# A nanobody against a YozE SAM-like domain

Our target is a YozE SAM-like domain-containing protein from Bacilli: MKPFYQYIQKHRNSSGTSQDSKSQLAELIYLDGDFPKTATDFTSISDYIELNSRYSQWVSQFDELWQAYLNND

Our binder starts as this nanobody: QVQLQESGGGLVQPGGSLRLSCAASGSPVSSLYNGWYRQAPGKQRELVAAIRVDGSPRYADSVKGRFTISRDNAKNTVYLQMNSLKPEDTAVYYCTAYDLLRALRYWGQGTQVTVSS

This is the structural model for those sequences.
Amino acid sequence: MKPFYQYIQKHRNSSGTSQDSKSQLAELIYLDGDFPKTATDFTSISDYIELNSRYSQWVSQFDELWQAYLNND
Amino acid sequence: QVQLQESGGGLVQPGGSLRLSCAASGSPVSSLYNGWYRQAPGKQRELVAAIRVDGSPRYADSVKGRFTISRDNAKNTVYLQMNSLKPEDTAVYYCTAYDLLRALRYWGQGTQVTVSS
Repeated sequence: MKPFYQYIQKHRNSSGTSQDSKSQLAELIYLDGDFPKTATDFTSISDYIELNSRYSQWVSQFDELWQAYLNND
Repeated sequence: QVQLQESGGGLVQPGGSLRLSCAASGSPVSSLYNGWYRQAPGKQRELVAAIRVDGSPRYADSVKGRFTISRDNAKNTVYLQMNSLKPEDTAVYYCTAYDLLRALRYWGQGTQVTVSS
């Protein structure tokens, strides 16, 4: 199973034209140099995202991306 | 389906204590990633505390040392003990559960906590 950090790269829109909030979260994660880049488990990623005020508005989008990750979508 | 019902909110003076309860049905709390969020008027919702499946707790820095999350598997209930309450703890508190098997998150309806002198 690839790391979640690697997985979300396909959800990025580097052209900057997307208003999709999942794409915006993926970009925030990409630019976050402290993000746990090797983690594959919910607990490690959830602990980082949900306790980090930078991500407080993105919990719903995180849940959607996590579900897609588990389904390998 | 997991259903969550919060209770224990109310009005309390600064320095006081409250214990919130979150009764779960549809899955054992021992199989869930449980947490408490709060939202004050005009502010974003924030995680206050979480208890992992293995029972280990996590806390926001703003409540560390004052709040304790726990669970009672026999009653299928998650608790938040809130001590040394401050006016800035005033918020609606929401119980949440993430079902790792189903990859779904569930929310309670919220309970009001008001800390006022």

The site is mostly helical. It includes the target's acidic Asp47, Glu50 and Asp63, polar Thr43, Ser46 and Gln67, and hydrophobic Phe42, Leu51, Val59, Trp66 and Leu70, with Ser56 in a loop. Numbering runs sequentially along each chain, without an antibody scheme. Nothing here is measured; structures and outcomes are all computed.

## The CDR3 loop

Step 1 is Tyr98Leu + Arg105Ile. The starting binder cannot be placed reliably on the target, so we don't know what its residues touch. With these mutations, it is predicted to bind less strongly. An aromatic ring and a positive charge are gone, but the pose stays too uncertain to blame either loss.

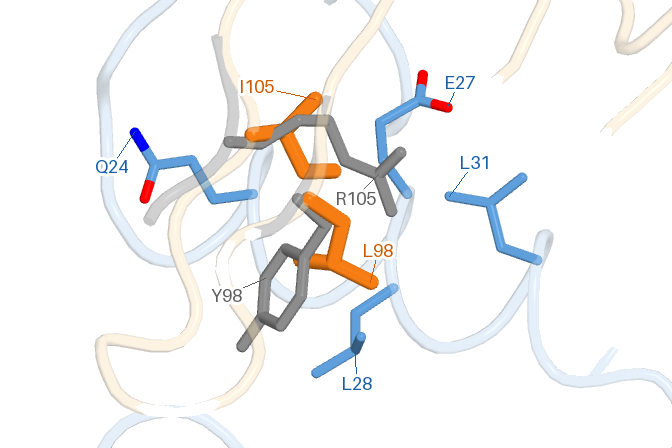
Tyr98Leu + Arg105Ile, with the old binder laid onto the new pose, shows old side chains in gray, new ones in orange, and target Gln24, Glu27, Leu28 and Leu31 in blue. The close-ups each come from a single predicted structure, whose polar contacts are dashed; the text counts only contacts that most of the models share.

Step 2, Tyr98Val + Leu100Trp, shrinks one side chain and enlarges another, neither with known partners. Predicted affinity is lower than for the best design so far, still our starting sequence. No dependable contacts emerge to explain it.

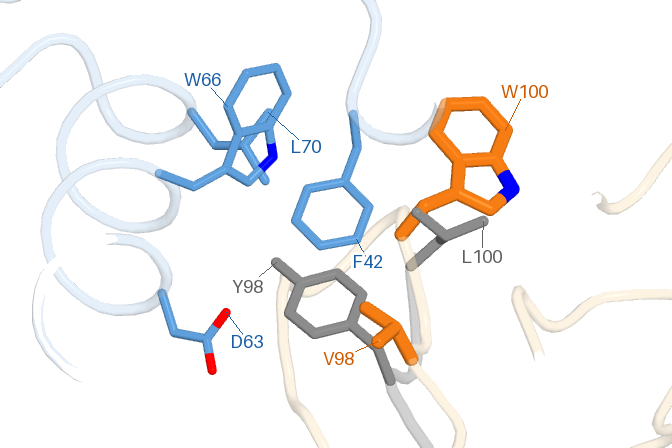
Tyr98Val + Leu100Trp appears with target Phe42, Asp63, Trp66 and Leu70.

Step 3, Leu104Tyr, replaces a leucine whose surroundings are equally unclear. Computed affinity is about flat, so we keep the leucine. The tyrosine finds no lasting partner on the target, suggesting that this position contributes little.

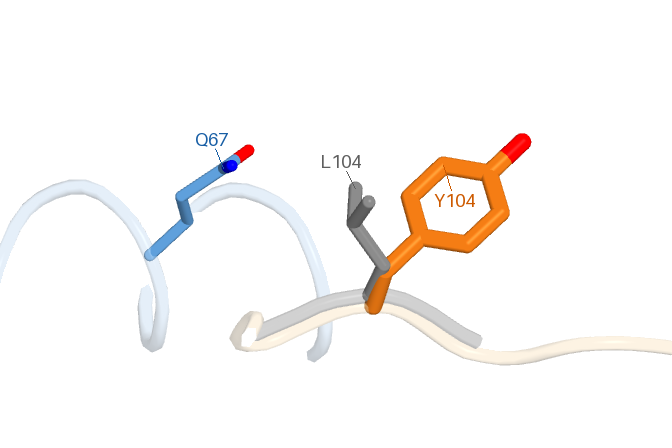
Leu104Tyr appears with target Gln67.

## CDR3 alongside CDR1 and CDR2

Step 4, Tyr33Glu + Tyr98Phe + Arg105Lys, puts an acid in CDR1 and makes conservative changes in CDR3. The predicted verdict is an impaired binder. Without a trustworthy pose before or after, the cause stays open.

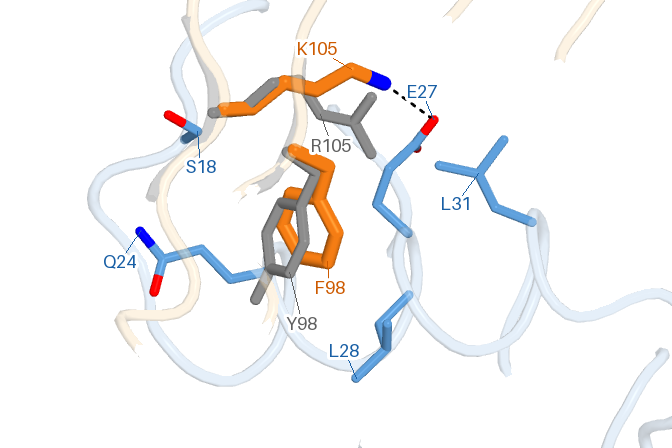
Tyr98Phe + Arg105Lys appears with target Gln24, Glu27, Leu28 and Leu31, the old binder overlaid on the new pose.

Step 5, Arg58Tyr + Tyr98Met + Arg105Gly, takes positive charges from CDR2 and CDR3. Edited this way, the binder is expected to hold the target less strongly. Losing arginines might hurt at an acidic site, though the placement remains unresolved.

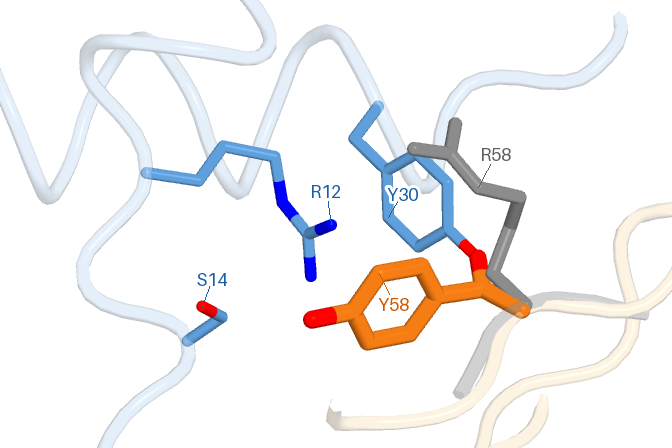
Arg58Tyr appears with target Arg12, Ser14 and Tyr30, the old binder overlaid on the new pose.

Step 6, Tyr33Arg + Tyr98Met + Arg105Leu, in effect moves a positive charge from CDR3 to CDR1. Against the best design so far, modelled affinity is lower. Again we have no reliable contacts to interpret.

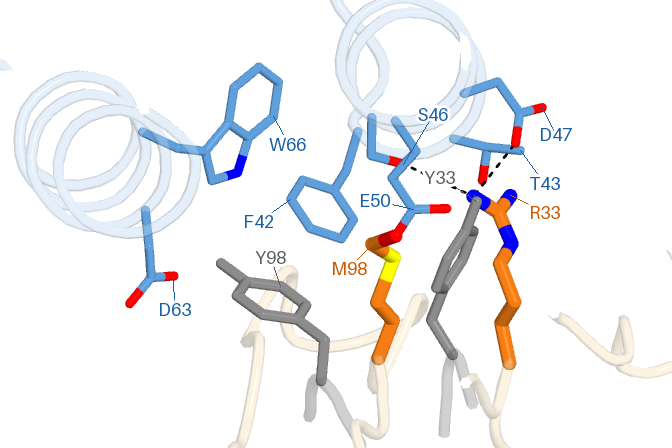
Tyr33Arg + Tyr98Met appears with target Phe42, Asp47, Glu50 and Asp63.

## Along the length of CDR3

Step 7, Ala103Tyr + Arg105Tyr, brings aromatic rings to positions with no established partners. Computed affinity goes down. The pose is still unsettled, and either added bulk or lost charge could be responsible.

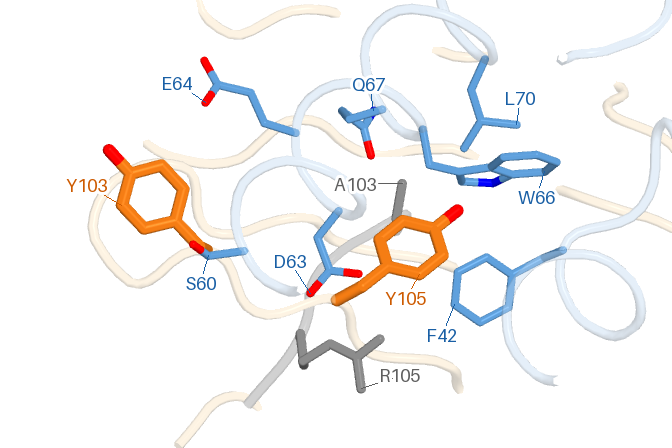
Ala103Tyr + Arg105Tyr appears with target Phe42, Asp63, Trp66 and Gln67.

Step 8 changes that same arginine alone, with Arg105Thr. The prediction for this variant is a poorer binder. We get no firm contacts, but the mutation is isolated, and every variant replacing Arg105 has lost ground. Its long, charged side chain probably matters.

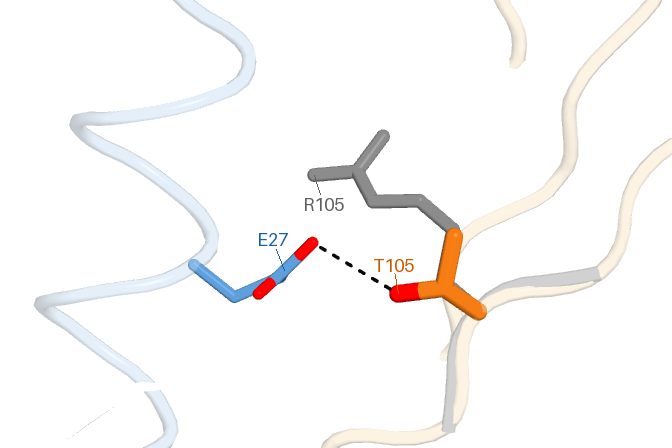
Arg105Thr appears with target Glu27, the old binder overlaid on the new pose.

Step 9 is Tyr98Met + Leu100Tyr, again made on the starting design, whose contacts are unknown. With this pair, the binder is predicted to bind more strongly, and it becomes the best design so far.

Now we have a pose to read. Both new side chains rest against target Phe42, and the binder's Tyr100 has a backbone hydrogen bond with target Trp66. Covering a hydrophobic ring plausibly helps, although neither mutation can claim the gain alone.

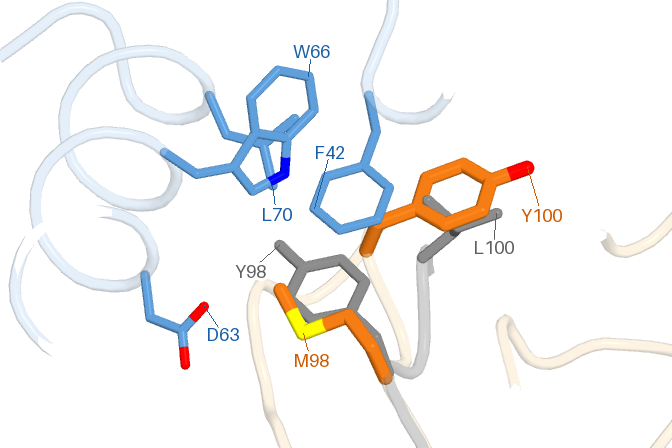
Tyr98Met + Leu100Tyr appears with target Phe42, Asp63, Trp66 and Leu70.

## The loops facing target Phe42 and Asp47

Step 10 is Pro28Thr + Tyr33Arg + Met98Tyr. In the binder, Pro28 has no consistent target contact, Tyr33 and Met98 lie against target Phe42, and Tyr33 hydrogen-bonds to target Asp47. Predicted affinity is lower than for the best design so far. The pose becomes uncertain, so we cannot trace the loss to any one mutation.

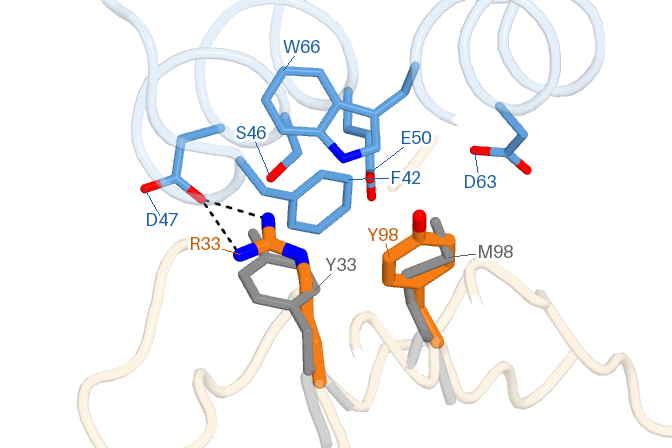
Tyr33Arg + Met98Tyr appears with target Phe42, Ser46, Asp47 and Glu50.

Step 11 is Arg58Ser + Arg102Tyr + Ala103Met. The binder's Arg58 forms a salt bridge with target Asp47 and also leans on Leu51. Arg102 only grazes target Leu70, while Ala103 sits against target Gln67. Computed affinity drops sharply, and the binder no longer has a dependable placement. Losing the salt bridge is a plausible cause, as is crowding at position 103.

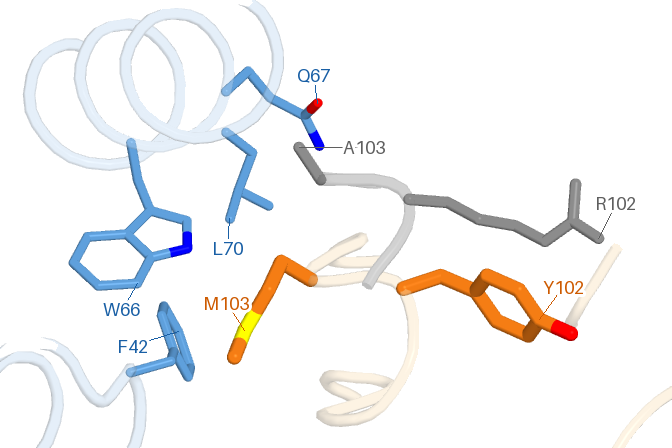
Arg102Tyr + Ala103Met appears with target Phe42, Trp66, Gln67 and Leu70.

Step 12, Tyr33Arg + Ala103Leu, replaces the tyrosine touching target Phe42 and Asp47 and the alanine touching target Gln67. The modelled verdict is a weaker binder. No clear pose survives to tell us which replacement is responsible.

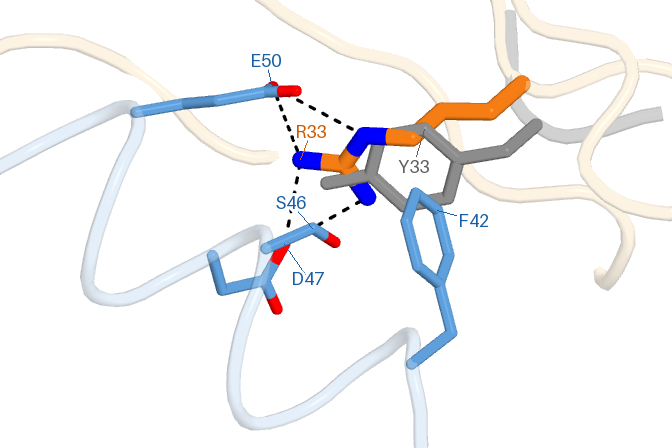
Tyr33Arg appears with target Phe42, Ser46, Asp47 and Glu50.

Step 13 is Tyr33Arg + Arg52Leu + Met98Tyr. The binder's Arg52 lies against target Thr43 and forms a salt bridge with Asp47. Tyr33 hydrogen-bonds to that same aspartate and, like Met98, touches target Phe42. With these mutations, the binder is predicted to bind far more strongly, and we carry all three forward.

Arg33 now makes salt bridges with target Asp47 and Glu50, and Tyr98 meets target Phe42. Leu52 merely brushes target Thr43 and Asp47, and the backbone hydrogen bond between Tyr100 and target Trp66 disappears.

Compare step 10, which shares Tyr33Arg + Met98Tyr but keeps Arg52 and changes Pro28. Perhaps arginines at 33, 52 and 58 crowd and repel one another around target Asp47, so that Arg33 settles only once Arg52 leaves. That fits steps 6 and 12 too, but it is an inference, since each carries other mutations.

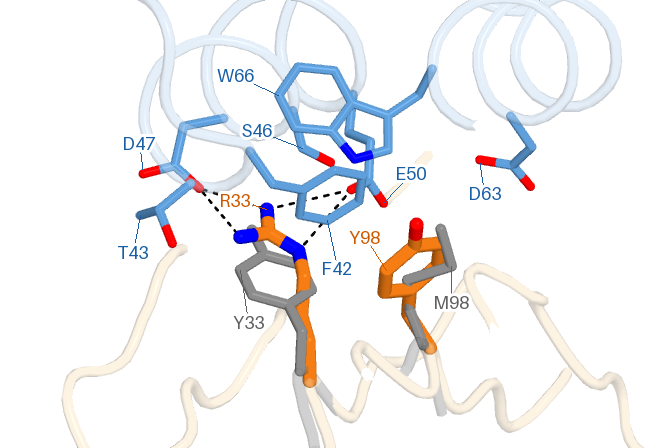
Tyr33Arg + Met98Tyr appears with target Phe42, Thr43, Asp47 and Glu50.

## The rim and centre of the interface

Step 14, Val53Pro, changes a CDR2 residue with no persistent hold on the target. Predicted affinity is higher, making this the best design so far. Proline finds no steady partner either, so direct contacts don't explain the gain. Its ring restricts the backbone and may hold the loop in a useful shape.

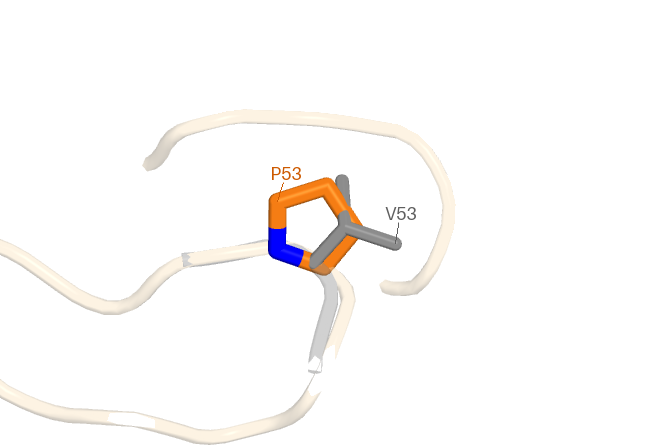
Val53Pro appears with no target residue close enough to draw.

Step 15 is Arg33Tyr + Tyr100Leu. At this point Arg33 pairs with target Asp47 and Glu50 and also touches and hydrogen-bonds to Ser46, while Tyr100 lies against target Phe42. Computed affinity goes far down, and the pose loses definition. Giving up salt bridges and aromatic packing together is the likely reason. Notice that Leu52 and Pro53 remain, so they apparently cannot carry the interface themselves.

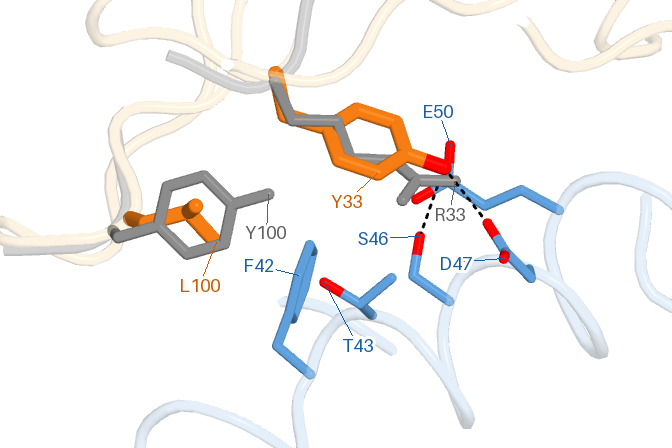
Arg33Tyr + Tyr100Leu appears with target Phe42, Ser46, Asp47 and Glu50.

Step 16, Tyr98Leu + Ala103Trp, changes residues touching target Phe42 and Gln67, respectively. The predicted verdict is an impaired binder, so neither mutation stays.

Yet Leu98 still meets target Phe42, and Trp103 spreads across target Phe42, Trp66, Gln67 and Leu70. The binder's Arg45 even gains a backbone hydrogen bond with target Ser56. These contacts don't account for the loss. Leucine may fit less well than tyrosine, or tryptophan may strain the loop.

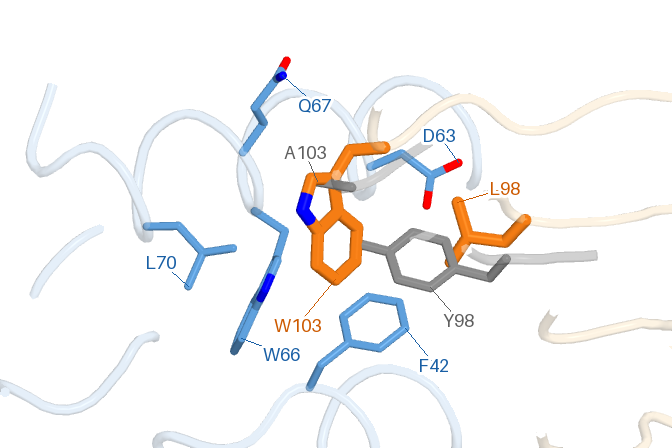
Tyr98Leu + Ala103Trp appears with target Phe42, Trp66, Gln67 and Leu70.

## The whole interface

The best design overall comes from step 14: QVQLQESGGGLVQPGGSLRLSCAASGSPVSSLRNGWYRQAPGKQRELVAAILPDGSPRYADSVKGRFTISRDNAKNTVYLQMNSLKPEDTAVYYCTAYDYLRALRYWGQGTQVTVSS

It differs from the start by Tyr33Arg + Arg52Leu + Val53Pro + Leu100Tyr, with position 98 back at tyrosine. It is predicted to bind far more strongly than the start, and its interface is modelled with confidence.

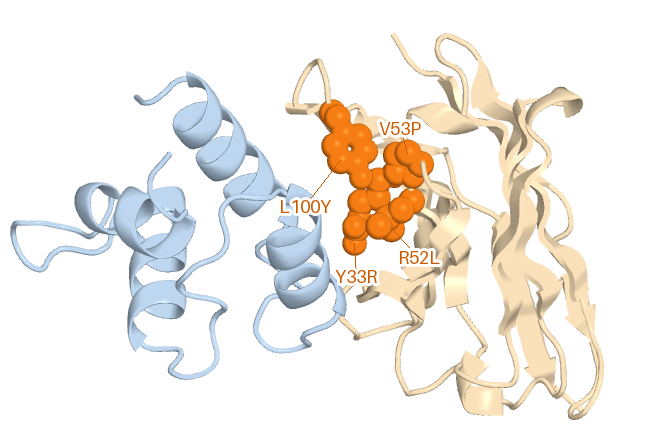
The final complex shows the target in pale blue and the binder in pale orange, with side chains that differ from the start as orange spheres.

So what does this target want? The predictions favor long, positive side chains facing its acids. The binder's Arg33 pairs with target Asp47 and Glu50, and Arg58 with target Asp47. Arg105 pairs with target Glu50 and Asp63 while resting against Val59.

They also favor tyrosines at binder positions 98 and 100 against target Phe42, and a small Ala103 beside target Gln67. In CDR2, they prefer proline at 53 and, alongside Arg33, an uncharged leucine at 52.

The framework takes part too, though no step tests it. Its Tyr37 hydrogen-bonds to target Glu50, Gln44 touches target Ser56, and Leu47 lies against target Glu50 and Leu51.

The predictions argue against replacing Arg105. More tentatively, because these changes only occur in combination, they discourage removing Arg58, enlarging Ala103, or adding Arg33 while Arg52 remains. What they appear to reward is well-spaced positive charge beside aromatic packing, and touching more of the target does not by itself raise predicted affinity.